# Designing a minibinder against Mutator protein

Target, Mutator protein: MTEKIKNWVNICVLKNQEILLLNRQHDNFPGWIPPGGKVEFPESFFEAALRELKEETGLTALNLELKGISGFTNSIGNERFVFYDFLCTQFAGELSTSAEGEPKWWNLKDIDKIPMQDEIRKRLPLYFRKGSFESINYWDDNKKCISENKTILFD

Starting binder: LKKRKGKRTTPISLKEAKEVLKEFEASGATPSELLDSGYFTDDEEFYLAQAGMGDLRAYIEYLEAKEQ

Predicted complex (target, then binder):
Amino acid sequence: MTEKIKNWVNICVLKNQEILLLNRQHDNFPGWIPPGGKVEFPESFFEAALRELKEETGLTALNLELKGISGFTNSIGNERFVFYDFLCTQFAGELSTSAEGEPKWWNLKDIDKIPMQDEIRKRLPLYFRKGSFESINYWDDNKKCISENKTILFD
Amino acid sequence: LKKRKGKRTTPISLKEAKEVLKEFEASGATPSELLDSGYFTDDEEFYLAQAGMGDLRAYIEYLEAKEQ
Repeated sequence: MTEKIKNWVNICVLKNQEILLLNRQHDNFPGWIPPGGKVEFPESFFEAALRELKEETGLTALNLELKGISGFTNSIGNERFVFYDFLCTQFAGELSTSAEGEPKWWNLKDIDKIPMQDEIRKRLPLYFRKGSFESINYWDDNKKCISENKTILFD
Repeated sequence: LKKRKGKRTTPISLKEAKEVLKEFEASGATPSELLDSGYFTDDEEFYLAQAGMGDLRAYIEYLEAKEQ
């Protein structure tokens, strides 16, 4: 059985207690999502994060910290989805609208009110801890759902 | 789960999403096979992958509400 691994990056951009999120105005996305996307060969994960941020927001990251690895695993299918979760706190350039959506700053005090996927909402606080994290969902092929989450904090 | 002959470049329709969900639930297909099926745009794949395909039903509910 052949292993299958899919790789993405997420980039949380933080400035003055605000985070940068995208809404795909014309693309049926249910709510706000961080910049990010698929890692393309032959990029490193760092290079993919720089590219996705620039393409989707117009910003050039001046730093990127790898805060965590998240995703899911499925033993029956020999598969996993891997997200490399980066934090950006220094950047240059001006926000621009791309074909993929309009970026907007949101205050962290409003995090529970922002329309977004539950998985993203749960992950956001992990970016702001001092240490790194791993957060893995386990897929149950019989139930066709996530059966368990294991989150490890590296302090 | 049948693969689409070409990769979708526009968002999946509500009707097609419901059909895909039915086939996925009735088959032995895995989440990776569903993403490789070609029924979703890259943006839709990025969204759905965040929760390991757990949000496909929620995505369909969102599409239903939008069509009202």

Every structure and every verdict on binding here comes from computation, not from experiment.

## 1. A26E

Binder A26, in helix 1, makes no lasting contact with the target. Does A26E matter?

The design ranks better and becomes the current lead. E26 also stays clear of the target, so contacts do not explain the gain.

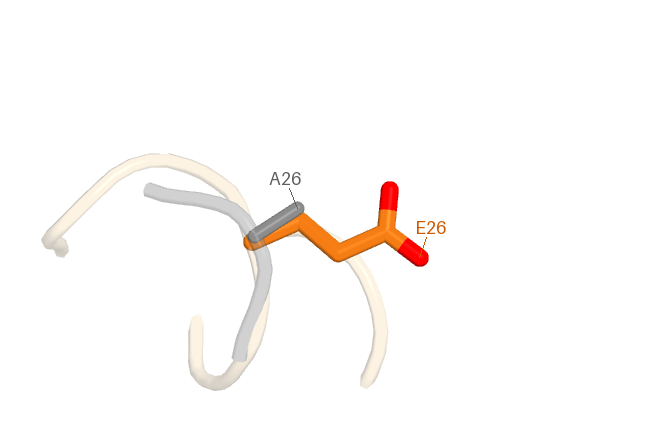
A26E, old side chain gray and new orange, with no target residue (blue in other close-ups) near enough to draw. Throughout, dashed lines are the polar contacts of just the one model drawn; a bond that most other predictions lack is treated as absent in the text.

## 2. F46A and G52R

In binder helix 3, F46 nestles among target W8, N10, I33, P35, G36, G37 and F83, while G52 grazes target F72, F81 and W139. What do F46A and G52R do?

The design ranks far worse and cannot be placed reliably on the target. Alanine may leave a cavity, arginine may crowd the aromatic patch, or both.

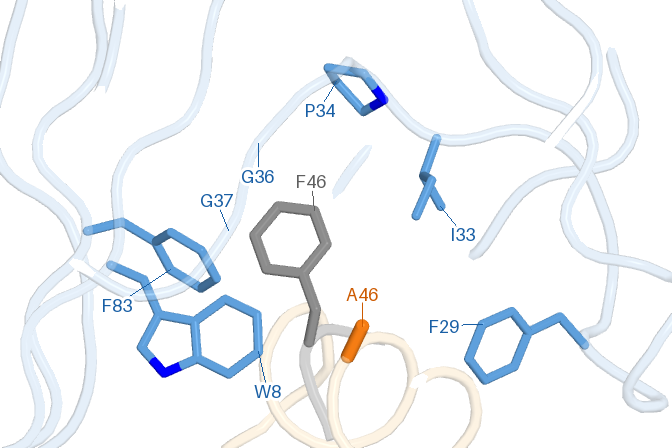
F46A with target W8, I33, G36, G37 and F83.

## 3. P31H and S32G

In binder helix 2, P31 rests against target F72, E79, F81 and W139, and S32 hydrogen-bonds to target E79. How do P31H and S32G fare?

They underperform badly in silico. H31 retains only F81 and W139, and G32 only the backbone bond to E79. Lost contacts and a floppier helix start could both contribute.

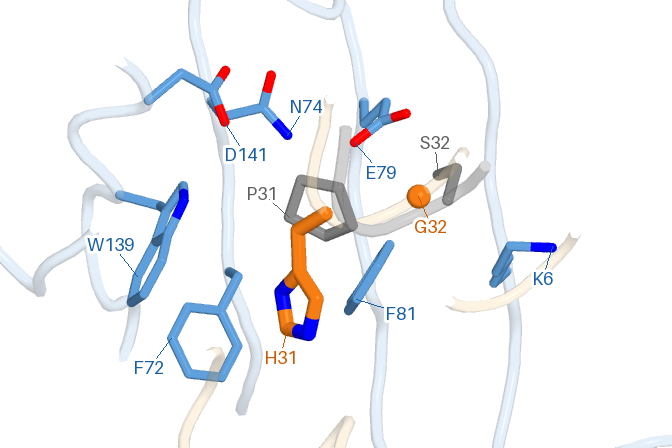
P31H and S32G with target F72, E79, F81 and W139.

## 4. F46H and A51G

Binder F46 fills the target's W8/I33/F83 pocket, while A51 brushes target Q117, W139 and I146. What follows from F46H with A51G?

The predicted effect is negative. H46 hydrogen-bonds to target N10 and R24 but loses F83, and G51 remains peripheral. Polar bonds may not repay the lost nonpolar packing, and glycine may loosen helix 3.

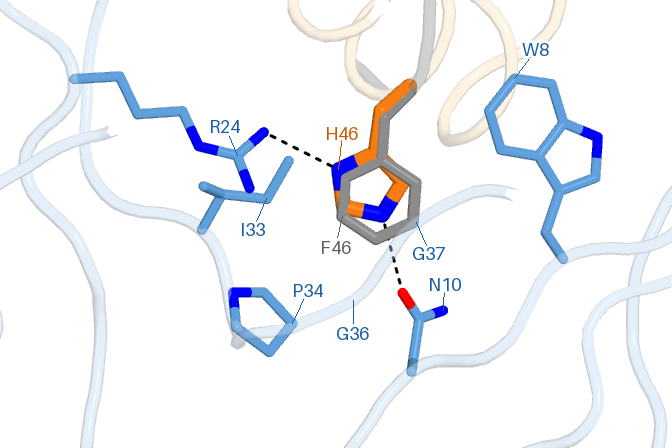
F46H with target W8, N10, R24 and I33.

## 5. P31D and Y47L

Binder P31 meets the target's aromatic patch and E79. Y47, in binder helix 3, contacts target F29, G31 and Q117 and hydrogen-bonds to the P30 backbone. Where do P31D and Y47L rank?

They rank far worse. D31 puts negative charge beside E79 and loses F72 and W139. L47 shifts toward target R24, Q25 and I33, giving up F29 and P30. Repulsion and lost packing are both plausible causes.

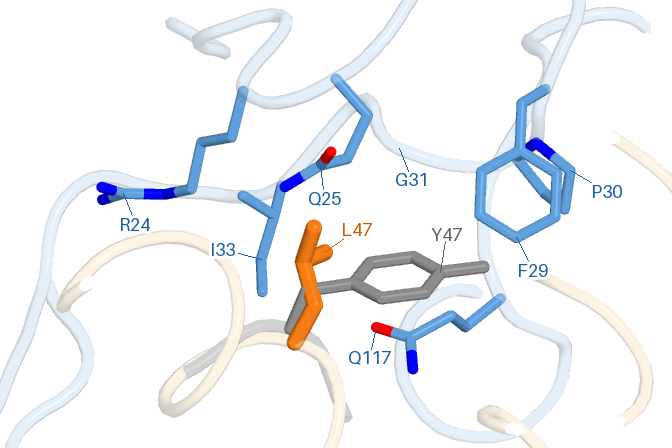
Y47L with target R24, F29, P30, I33 and Q117.

## 6. Y47I and M53I

Binder Y47 lies along the target's F29 loop, while M53, also in helix 3, skims target W139. What happens with Y47I and M53I?

The design underperforms in silico. I47 contacts target R24 and F29 and keeps its backbone bond to Q117, but loses the P30 bond. I53 sits against W139, apparently without compensating.

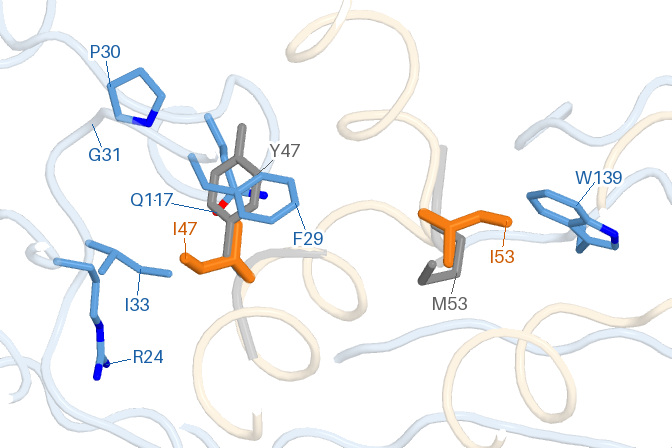
Y47I and M53I with target F29, P30, Q117 and W139.

## 7. K5D

Binder K5 occupies a loop with no persistent target contact. Does reversing its charge through K5D register?

The ranking is essentially unchanged, and the mutation is not kept. D5 finds no partner either, which probably explains the indifference.

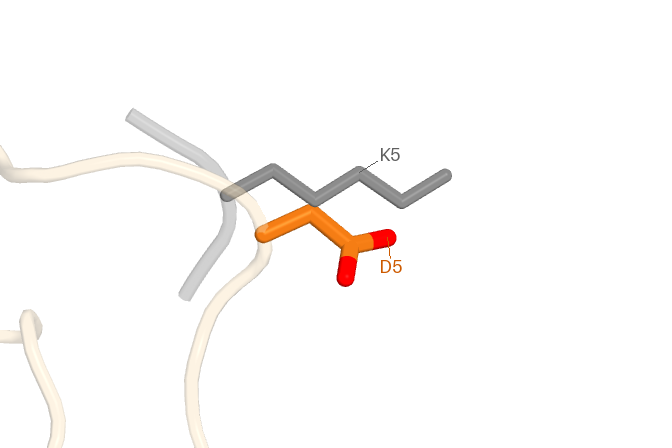
K5D, with no target residue near enough to draw.

## 8. F24Y and D43L

F24, in binder helix 1, leans on target W139 and K144. D43, in binder helix 3, forms a salt bridge with target R24 near acidic E56 and E100. How do F24Y and D43L perform?

The predicted effect is strongly negative. Y24 loses W139, and L43 touches R24 and E100 without a salt bridge. Leucine probably suits this charged site poorly, though either mutation could be responsible.

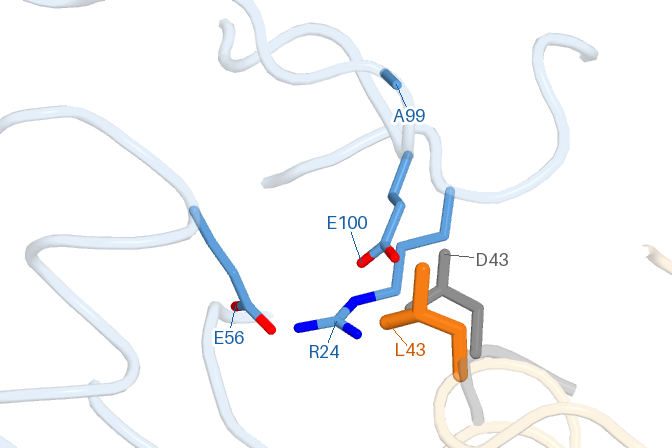
D43L with target R24, E56, A99 and E100.

## 9. A29M and P31R

Binder loop residue A29 bonds through its backbone to target K144, and P31 sits on the aromatic patch and target E79. What about A29M with P31R?

This design ranks worse. M29 keeps the backbone bond and R31 the aromatic contacts, but R31 leaves E79, and binder S32 loses a hydrogen bond to it. Proline may help position the start of helix 2.

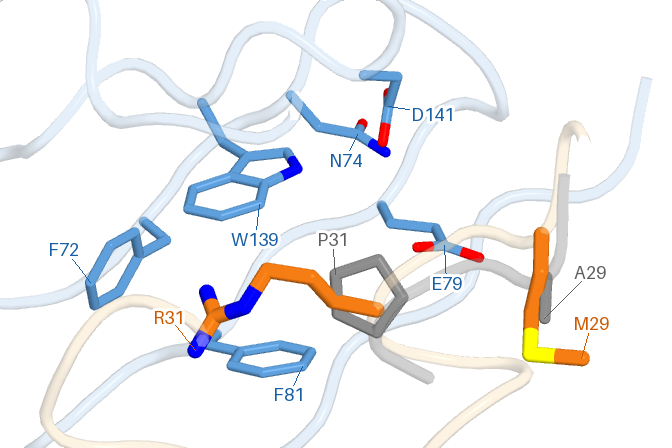
P31R and A29M with target F72, E79, F81 and W139.

## 10. D43R and F46L

Binder D43 pairs with target R24 near E56 and E100, while binder F46 occupies the pocket. What do D43R and F46L bring?

They underperform by a wide margin in silico. R43 trades R24 for salt bridges with E56 and E100, and L46 keeps most pocket contacts but loses target N10 and P35. Leucine may fill the pocket less well, or arginine may be unwelcome near R24.

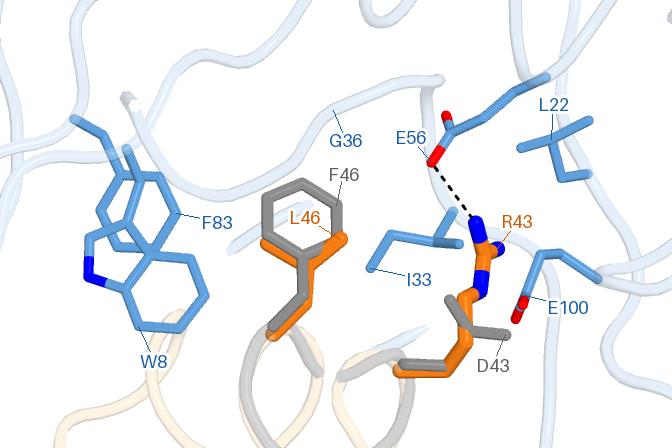
F46L and D43R with target W8, I33, E56, F83 and E100.

## 11. L35V and Q50F

L35, in binder helix 2, contacts target K6, W8 and F81. Q50, in binder helix 3, hydrogen-bonds to target N10 and R123 amid I33, F83 and I120. How do L35V and Q50F compare with the current lead?

They rank far worse, and no dependable bound arrangement emerges. Phenylalanine cannot supply glutamine's side-chain hydrogen bonds, and valine has less reach than leucine, so either could unseat the binder.

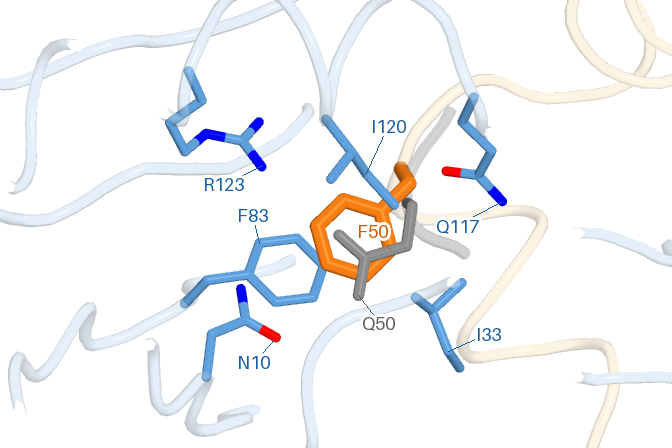
Q50F with target N10, F83, I120 and R123.

## 12. D43H and E45D

In binder helix 3, D43 and E45 form salt bridges with target R24 and K38, respectively. What results from D43H and E45D?

The predicted effect is negative. H43 hydrogen-bonds to target E100 and the shorter D45 touches target W8, but both salt bridges disappear, a likely source of the cost.

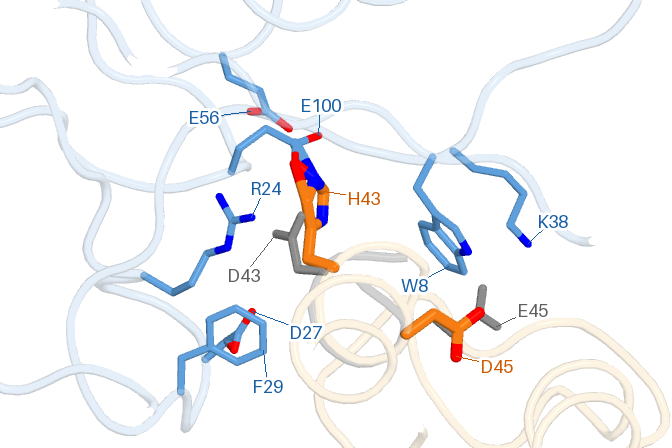
D43H and E45D with target W8, R24, K38 and E100.

## 13. F24Y and Y62E

Binder F24 touches target W139 and K144. Y62, in binder helix 4, contacts target F29 and hydrogen-bonds to Q25 and D27. How does F24Y do alongside Y62E?

The pair ranks worse. Y24 again loses W139, and E62 has no stable partner. Losing aromatic packing at either site could account for this.

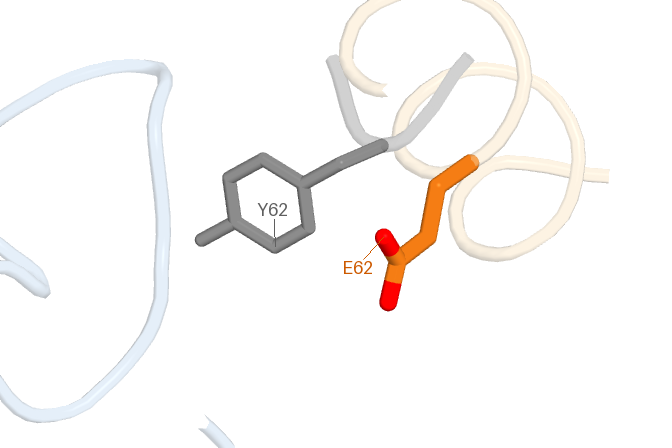
Y62E, with the old binder overlaid on the new pose and no target residue near enough to draw.

## 14. L35Y and Y62E

Binder L35 lies against target K6, W8 and F81, and binder Y62 against the F29 loop. What if L35Y accompanies Y62E?

The design underperforms severely in silico. Y35 keeps leucine's partners and E62 touches target P30, but binder P31 loses F81. The bulkier tyrosine may displace helix 2, although its effect is not isolated.

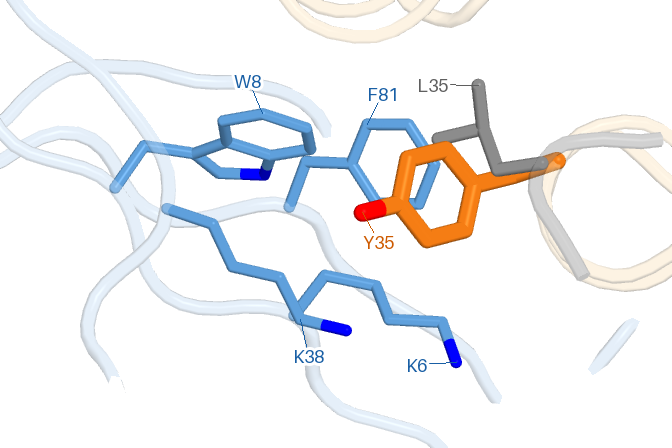
L35Y with target K6, W8, K38 and F81.

## 15. S32Q and F46T

Binder S32 hydrogen-bonds to target E79, and binder F46 sits in the pocket. What is expected from S32Q with F46T?

The predicted effect is sharply negative, and the modelled complex is too uncertain to read contacts from. Threonine is probably too small for the pocket, and glutamine may be too long to mimic serine.

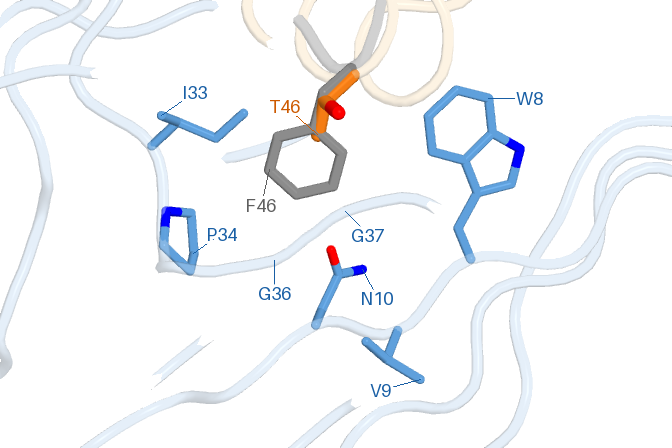
F46T with target W8, N10, I33, G36 and G37.

## 16. V20I and G52L

V20, in binder helix 1, has no regular target contact, and binder G52 only grazes target F72, F81 and W139. Where do V20I and G52L land?

The design outperforms the current lead in silico and replaces it. L52 reaches F72 and W139, while I20 stays off the target. Leucine plausibly fills a nonpolar gap, though I20 may help internally. Elsewhere, binder I12 gains target N28 and F29, while binder D43 loses its R24 salt bridge and Q50 its N10 bond.

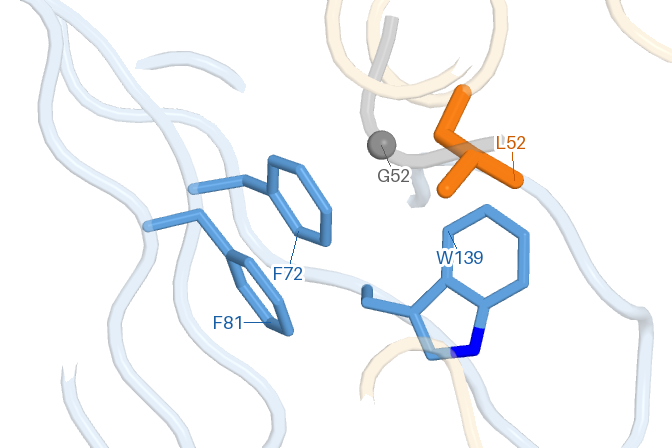
G52L with target F72, F81 and W139.

## 17. L48I

L48, in binder helix 3, touches target F29. Does L48I make a difference?

The predicted effect is roughly neutral, so leucine stays. I48 also touches F29, suggesting that either branched shape serves.

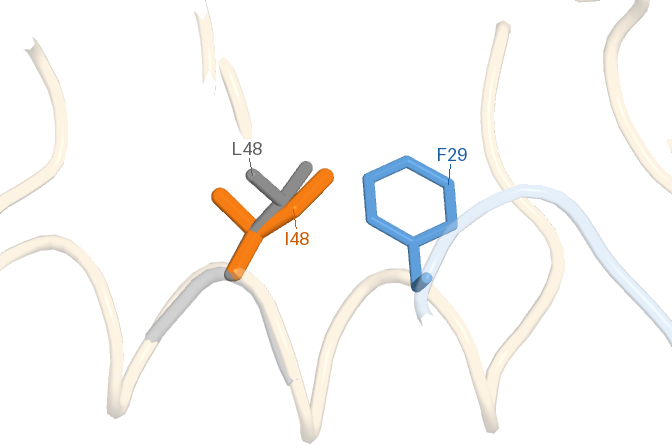
L48I with target F29.

## 18. K5D and L56F

Binder K5 has no steady partner, while L56, in helix 4, just reaches target W139 and K144. What do K5D and L56F do together?

The design ranks better, and both mutations are kept. F56 settles against W139, while D5 remains unengaged. Because K5D alone is neutral in an earlier lead, the new aromatic packing is the likelier cause.

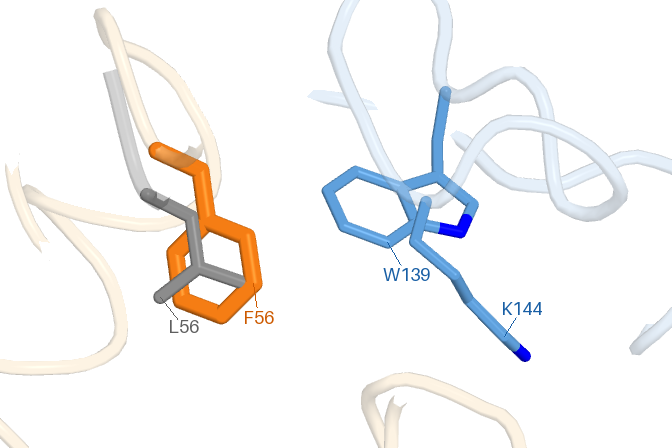
L56F with target W139 and K144.

## What this target wants

The best design carries K5D, V20I, A26E, G52L and L56F. It ranks far better than the start, with a confidently predicted interface.

Final binder: LKKRDGKRTTPISLKEAKEILKEFEESGATPSELLDSGYFTDDEEFYLAQALMGDFRAYIEYLEAKEQ

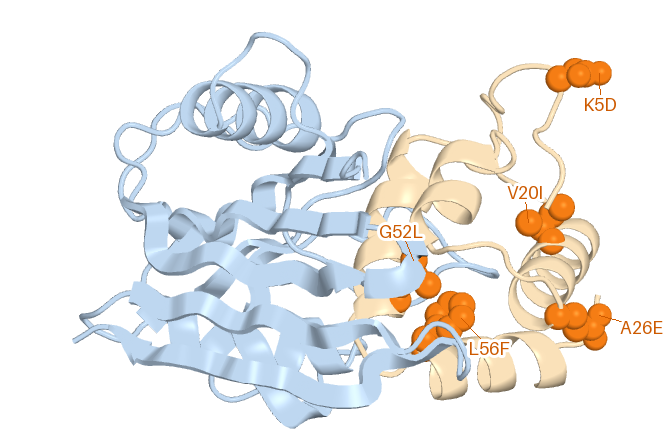
The final complex, target pale blue and binder pale orange, with side chains changed from the start as orange spheres.

The predictions favor nonpolar cover for the target's F72/F81/W139 patch, supplied by binder F24, P31, L52 and F56. They also favor binder F46 in the W8/I33/F83 pocket and L35 against target W8 and F81.

Around this core, they favor well-placed polar groups: binder S32 at target E79, E45 at target K38, Q50 at target R123, and tyrosines 47 and 62 along the target's F29 loop. Aspartate remains the preferred choice at binder position 43, although its salt bridge appears dispensable.

They disfavor shrinking binder F46, replacing P31 or either of those tyrosines, adding a hydroxyl to F24, and resizing L35. These warnings all come from paired mutations, so each position's share of the cost remains an inference.